# Changing a minibinder against COMM domain-containing protein 8-like Protein

The target is COMM domain-containing protein 8-like Protein, from Polyphaga.

Target sequence: MAEFVDSLLKISNSPVLQQFLHDCIDDLTGIKQASFDNYNSDIEWTVDDFNKAKKCVQKICRESVINNDFDLKTDFGENVQDEIRKCLELRKDDIFQTLVKEKLVSSGHNLVQNIDWKVKWVLGNSKLAAVREPLVQVDLHCVKNDDDKSKKNTVNFEANLEMLDVLIEQLQKTCDELNNK

Starting binder sequence: MKKKKVKLKLGDEEIEVEMDEDSDVIPIALPIELENGRKFYLLGVITDDEEKIELFFEKLSPEEILKEVFVSPN

A model of the two together, with the target as the first chain:
């Protein structure tokens, strides 16, 4: 850890410190990957320094939000600590939601990110040719745990209108119950 | 842990899903945002027994999720 702190302190007086802190948080929350190429011409950093500094910032962000404690234990010097606290105050909700999603996935759940659906018509199984039932094909686009990494997983099923009515009713009932808490 | 592919019937059609070898369920977490902006997660399962879809076992806030020690439903 001291080696990781030393790498971060190399930019303690650099004008890019604030940008670097936000880029680390963007990387942590999955908005964009932080790239060493954005910094190698402005700072005397190696790739190893960059990675260590990023890991240091990300660990502090995770620990601060998990513990709900923004009084930093590590002495980075007054300027670096102030800049970290500023970033945490701005980004703590985004970090918090990331930690929740990571917990769900690491606990074995398929976390639904979005849902796609399409309607199709079943032909030819009824004696009454005028009786046709639509089926809805539902795709749950999820992320799941795969050897301590997250991996995309699509869960697919079909539902007729009766099943969909039951699912919708259950969801509406659940939302009503949550609104009355 | 080894994976198995299981076929589930929904109406006249079959879908293929991947499950752990010794599991009959696919655990799912569905994010919900209420009109007042409050967020919850609905924990549920898809099962291969009788081709059922069961959701809403547990309604957890984000705060509760970070505090919980989960046991996967299997």

All structures and effects here are computed predictions, untested by experiment.

## Trial 1

Problem: The starting binder is the first template, meaning the best design so far. It receives Leu34 to Met, Leu43 to Glu and Leu66 to Phe. On the target, these leucines respectively touch the Cys175 region, His109, and a hydrophobic patch of Phe96, Leu99 and Val100. What happens?

Solution: Predicted affinity is lower, so the template stays. Glu43 hydrogen-bonds to target His109 and Phe66 reaches target Ile66, but binder Phe70 leaves target Ser107 and His109. Such losses may outweigh the gains.

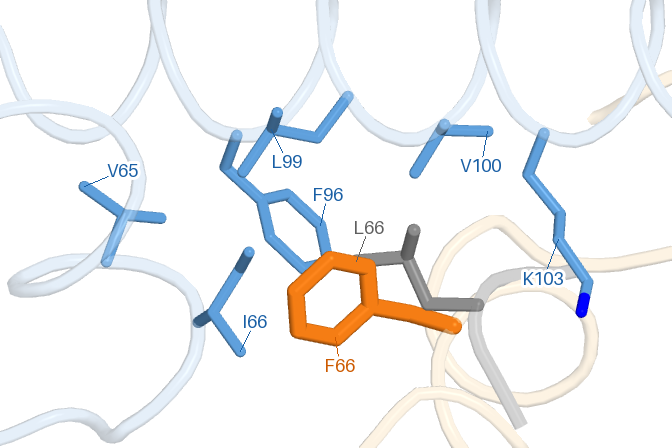
Leu66 to Phe near target Ile66 and Phe96, with the old side chain gray, the new orange and target residues blue. Only one of the repeated predictions is pictured each time, with dashes for its possible hydrogen bonds; the discussion ignores those that don't recur across predictions.

## Trial 2

Problem: Binder Pro27 touches target His109 and bonds through its backbone to target Asn110; binder Glu54 has no stable contact. What follows from Pro27 to Arg and Glu54 to Gln?

Solution: Predicted affinity is essentially unchanged, and neither change is kept. Arg27 preserves the hydrogen bonds, which apparently do not require proline, and adds target Gly108.

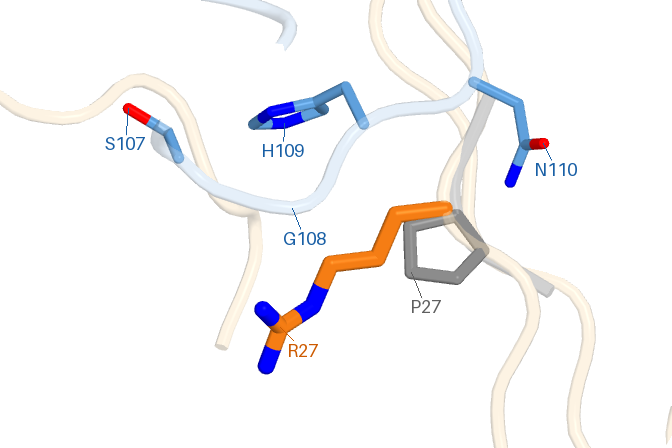
Pro27 to Arg beside target Gly108, His109 and Asn110.

## Trial 3

Problem: Binder Ala29 nestles among target Leu104, His109 and Leu111, pairing backbones with target Asn110 and Val112. Binder Leu42 touches target Thr174. How do Ala29 to Gly and Leu42 to Phe fare?

Solution: The template stands, as predicted affinity is much lower. The variant cannot be reliably placed on the target. Glycine may loosen the paired strand, though the bulkier Phe42 could also be responsible.

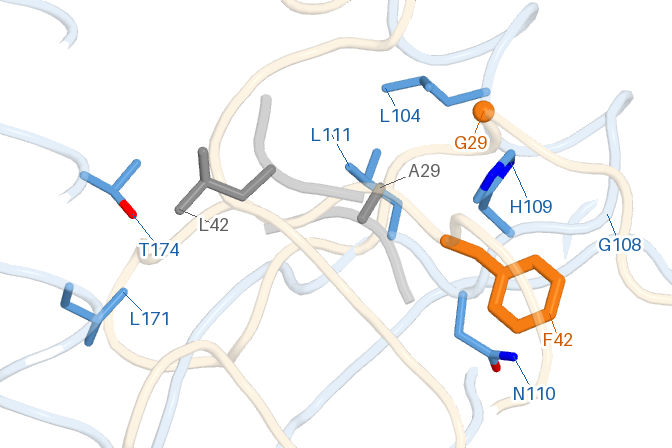
Ala29 to Gly and Leu42 to Phe, overlaid on the template's pose near target Leu104, Leu111 and Thr174.

## Trial 4

Problem: The changes are Ile46 to Pro, Leu55 to Phe and Lys67 to Tyr. Ile46 rests on target Phe157, Leu55 grazes target Leu167, and Lys67 has no lasting contact. What is the effect?

Solution: Predicted affinity is higher, making this the template. The binder shifts, and Tyr67 meets target Ile66 and Phe96, hydrogen-bonding to the former's backbone. Pro46 and Phe55 lack stable contacts, while binder Lys3 gains a salt bridge to target Glu158. Either the tyrosine or the repositioning could help.

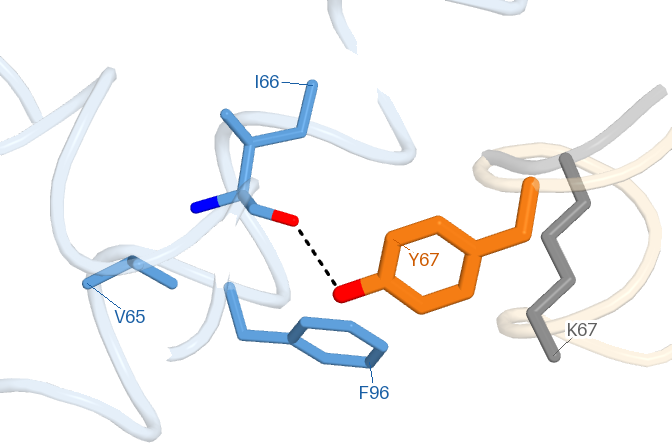
Lys67 to Tyr beside target Val65, Ile66 and Phe96.

## Trial 5

Problem: Binder Pro27 lies against target His109, and binder Ile28 brushes target Val112, Leu140 and their surroundings. What do Pro27 to His and Ile28 to Ser do?

Solution: They give much lower predicted affinity and are dropped. His27 keeps proline's contacts and Ser28 still touches lightly, but binder Ala29 loses target Leu104. Since position 27 tolerated arginine, suspicion falls on placing polar serine in a hydrophobic spot.

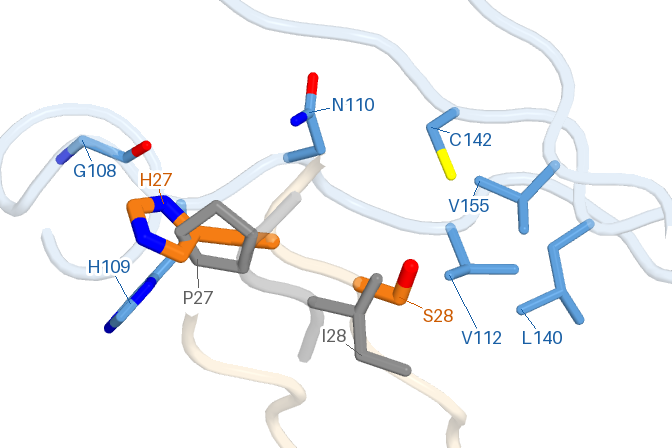
Pro27 to His and Ile28 to Ser near target His109, Val112 and Leu140.

## Trial 6

Problem: Binder Ile28 skims target Val112, Leu43 meets target Leu104 and His109, and Leu66 covers the target's Phe96 patch. What comes of Ile28 to Thr, Leu43 to Tyr and Leu66 to Val?

Solution: Predicted affinity is far lower, and the template holds. The binder moves: Val66 leaves the patch, Tyr43 loses target Leu104, and Thr28 makes only glancing contacts. Poorer hydrophobic packing is a likely cause.

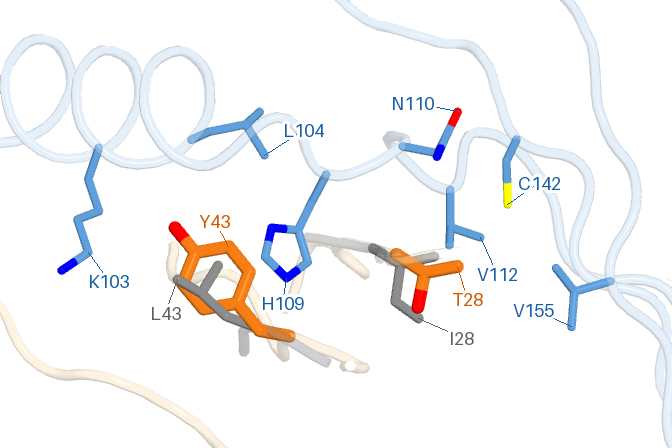
Ile28 to Thr and Leu43 to Tyr near target Leu104, His109 and Val112, with the old binder overlaid on the new pose.

## Trial 7

Problem: Binder Glu18 pairs backbones with target Glu158, bringing two negative charges close. Binder Leu34 touches target Cys175, Leu178 and Asn179. How do Glu18 to Ala and Leu34 to Thr perform?

Solution: Both enter the template, with higher predicted affinity. Ala18 keeps the backbone bond, while Thr34 and binder Asn36 hydrogen-bond to target Asn179. Reduced repulsion and the new polar contacts may both contribute.

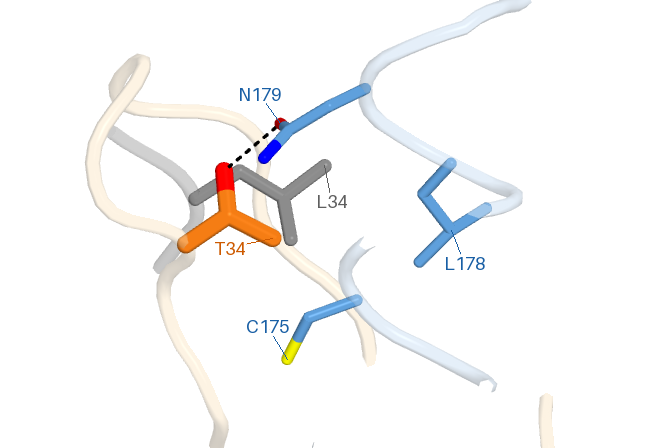
Leu34 to Thr beside target Cys175, Leu178 and Asn179.

## Trial 8

Problem: Binder Leu10 touches target Gln170, and loop residue Ile26 touches target Asn110, Asn153 and Val155. Binder Lys59 meets target Thr174 and forms a salt bridge with target Glu177. What about Leu10 to Ile, Ile26 to Thr and Lys59 to Ala?

Solution: Predicted affinity is higher, and all three carry forward. Ile10 adds a backbone bond to target Gln170, Thr26 hydrogen-bonds to target Asn110, and Ala59 meets target Leu178. Binder Asp24 also pairs with target Lys144. Together these seem to outweigh the lost bridge.

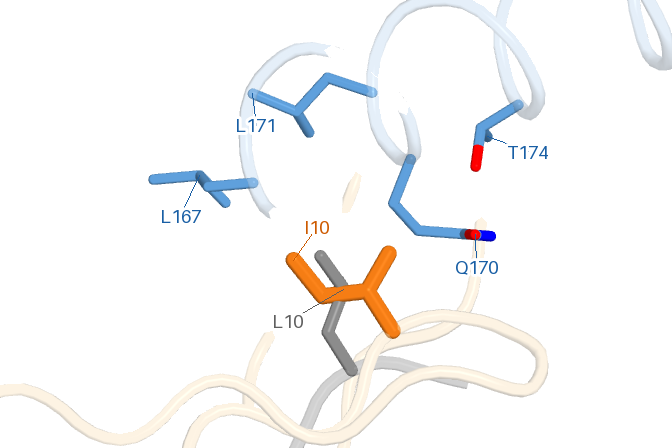
Leu10 to Ile near target Leu167 and Gln170.

## Trial 9

Problem: Binder Phe40 and Ala59 lean on target Leu178, and binder Glu63 on target Phe96. Where do Phe40 to Ala, Ala59 to Glu and Glu63 to Lys lead?

Solution: With lower predicted affinity, this variant is set aside. Ala40 and Glu59 hardly reach target Leu178, and Lys63 has no stable partner. Uncovering that leucine plausibly contributes.

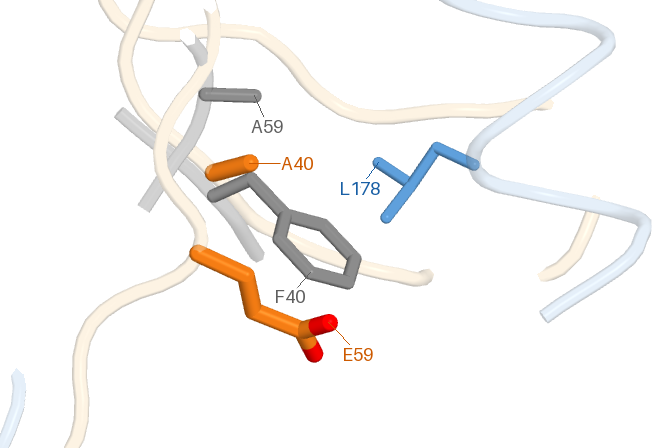
Ala59 to Glu and Phe40 to Ala at target Leu178, with the old binder overlaid on the new pose.

## Trial 10

Problem: Binder Asp24 forms a salt bridge with target Lys144, and Ile65, in the binder's helix, fits against target Val100, Lys103 and Leu104. What results from Asp24 to Gln and Ile65 to Trp?

Solution: Predicted affinity is much lower, so neither stays. The bridge disappears, and Trp65 retains only target Leu104. Tryptophan may be too large here, but the lost charge could matter too.

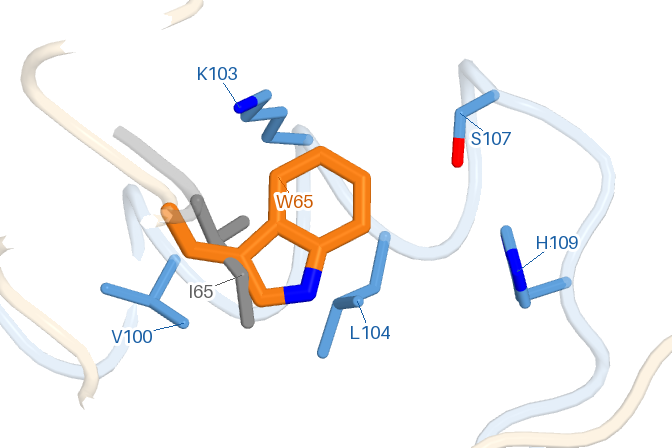
Ile65 to Trp beside target Val100, Lys103 and Leu104.

## Trial 11

Problem: Binder Leu66 covers the target's Phe96 patch. Binder Tyr67 touches target Ile66, Asn68 and Phe96 and bonds to the backbone of target Val65. How do Leu66 to Met and Tyr67 to Ser compare?

Solution: Predicted affinity is about level, and the template remains. Met66 holds the patch and adds target Lys103, which Ser67 merely grazes. Either the tyrosine is dispensable or methionine compensates.

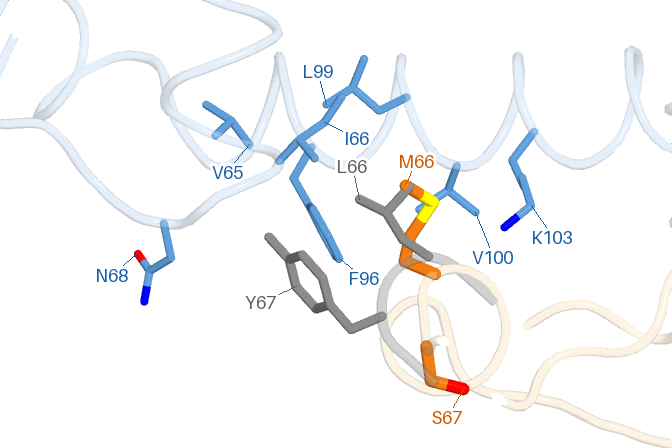
Leu66 to Met and Tyr67 to Ser near target Ile66, Phe96 and Lys103.

## Trial 12

Problem: Binder Asp20 brushes target Asn156, Ala29 faces target Leu104, His109 and Leu111, and Pro31 rests on target Leu111 and Val112. What follows from Asp20 to Tyr, Ala29 to Val and Pro31 to Glu?

Solution: The template is retained because predicted affinity is lower. Tyr20 stays peripheral and Val29 keeps alanine's contacts. Glu31 trades packing for a salt bridge to target Lys101, and binder Thr34 and Asn36 lose their bonds to target Asn179. The bridge apparently cannot offset these losses.

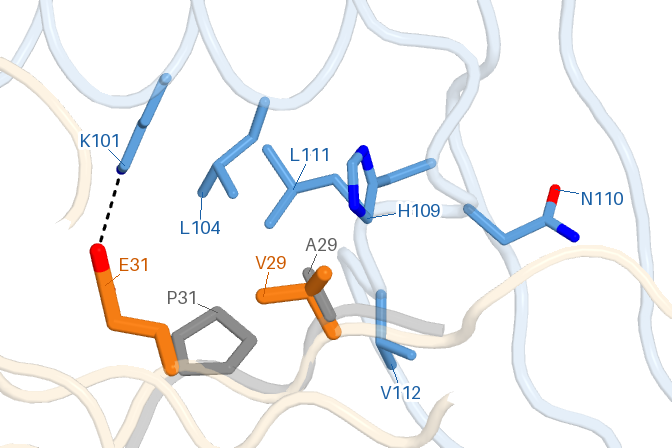
Ala29 to Val and Pro31 to Glu near target Lys101, Leu111 and Val112.

## Trial 13

Problem: Binder Ala18, Thr26 and Thr34 hydrogen-bond to target Glu158, Asn110 and Asn179, respectively. What happens with Ala18 to Glu, Thr26 to Phe and Thr34 to Gly?

Solution: Predicted affinity comes out lower, and none is kept. Glu18 again puts like charges together, Phe26 replaces a hydrogen bond with packing, and Gly34 scarcely reaches target Asn179. Each could carry a cost.

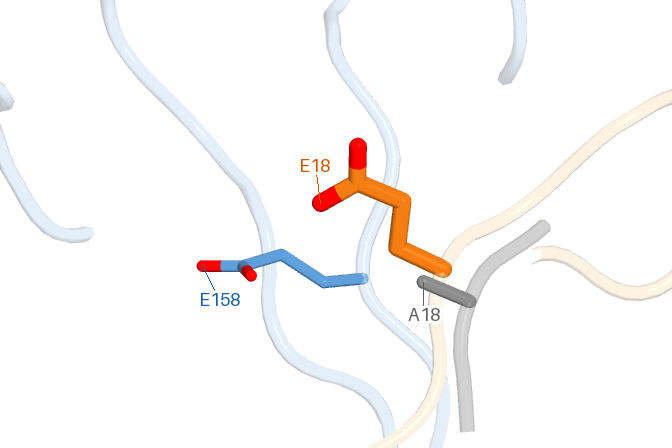
Ala18 to Glu beside target Glu158.

## Trial 14

Problem: Binder Ile10 touches and bonds to target Gln170, Arg38 bonds to the backbone of target Lys181, and Pro73 touches target His109. How do Ile10 to His, Arg38 to Gln and Pro73 to Thr fare?

Solution: Lower predicted affinity leaves the template in place. His10 meets target Thr174 instead, while Gln38 and Thr73 make only faint contacts. Several small losses probably add up.

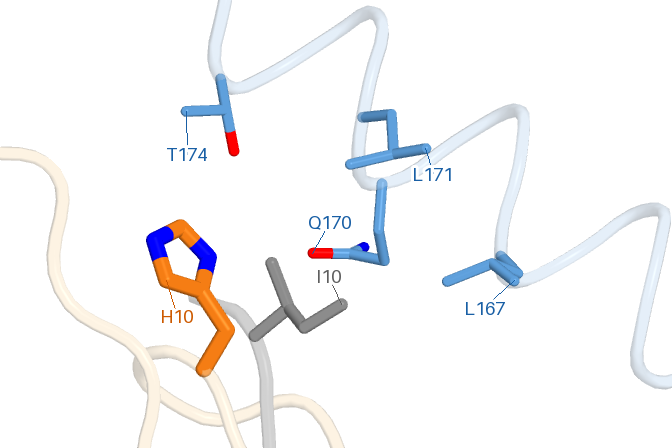
Ile10 to His near target Gln170 and Thr174.

## Trial 15

Problem: Binder Ile28 sits on target Leu140, and binder Ala29 among target Leu104, His109 and Leu111. What do Ile28 to Tyr and Ala29 to Met bring?

Solution: Predicted affinity is far lower, and both are discarded. Tyr28 contacts target Asn110, Cys142 and Val155 instead, while Met29 keeps its backbone bonds but loses target His109. Binder Tyr41 also leaves target Leu111, suggesting crowding.

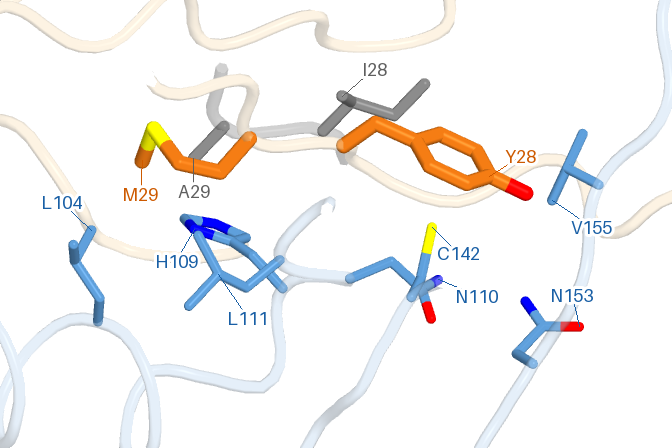
Ala29 to Met and Ile28 to Tyr near target Leu104, Leu111 and Val155.

## The resulting design

The best design comes from trial 8, with much higher predicted affinity than the start. It carries Leu10 to Ile, Glu18 to Ala, Ile26 to Thr, Leu34 to Thr, Ile46 to Pro, Leu55 to Phe, Lys59 to Ala and Lys67 to Tyr.

Final sequence: MKKKKVKLKIGDEEIEVAMDEDSDVTPIALPIETENGRKFYLLGVPTDDEEKIEFFFEALSPEEILYEVFVSPN

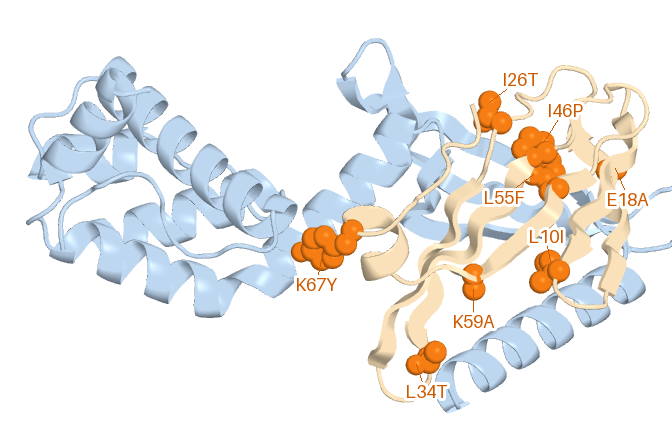
The final complex, with the target pale blue, the binder pale orange and side chains differing from the start as orange spheres.

## What the predictions favor

Every trial combines changes, so preferences at single positions are inferences.

The predictions favor a binder strand paired with target Asn110 and Val112, carrying hydrophobic Ile28, small Ala29 and nonpolar Pro31. Serine, threonine or tyrosine at 28, and glycine, valine or methionine at 29, all accompany lower predicted affinity.

Along the target helix from Phe96 to Leu104, they favor binder Tyr41 with aliphatic Leu43, Ile65 and Leu66. Methionine appears tolerable at binder position 66, and binder Tyr67 may be replaceable. Target Leu178 is best covered by nonpolar groups such as binder Phe40 and Ala59.

Elsewhere, they favor binder Ile10 against target Gln170, small hydrogen-bonding threonines at binder positions 26 and 34, acidic Asp24 opposite target Lys144, and neutral Ala18 beside target Glu158. They disfavor an acid at binder position 18, tryptophan's bulk at 65, and trading hydrophobic packing for charge.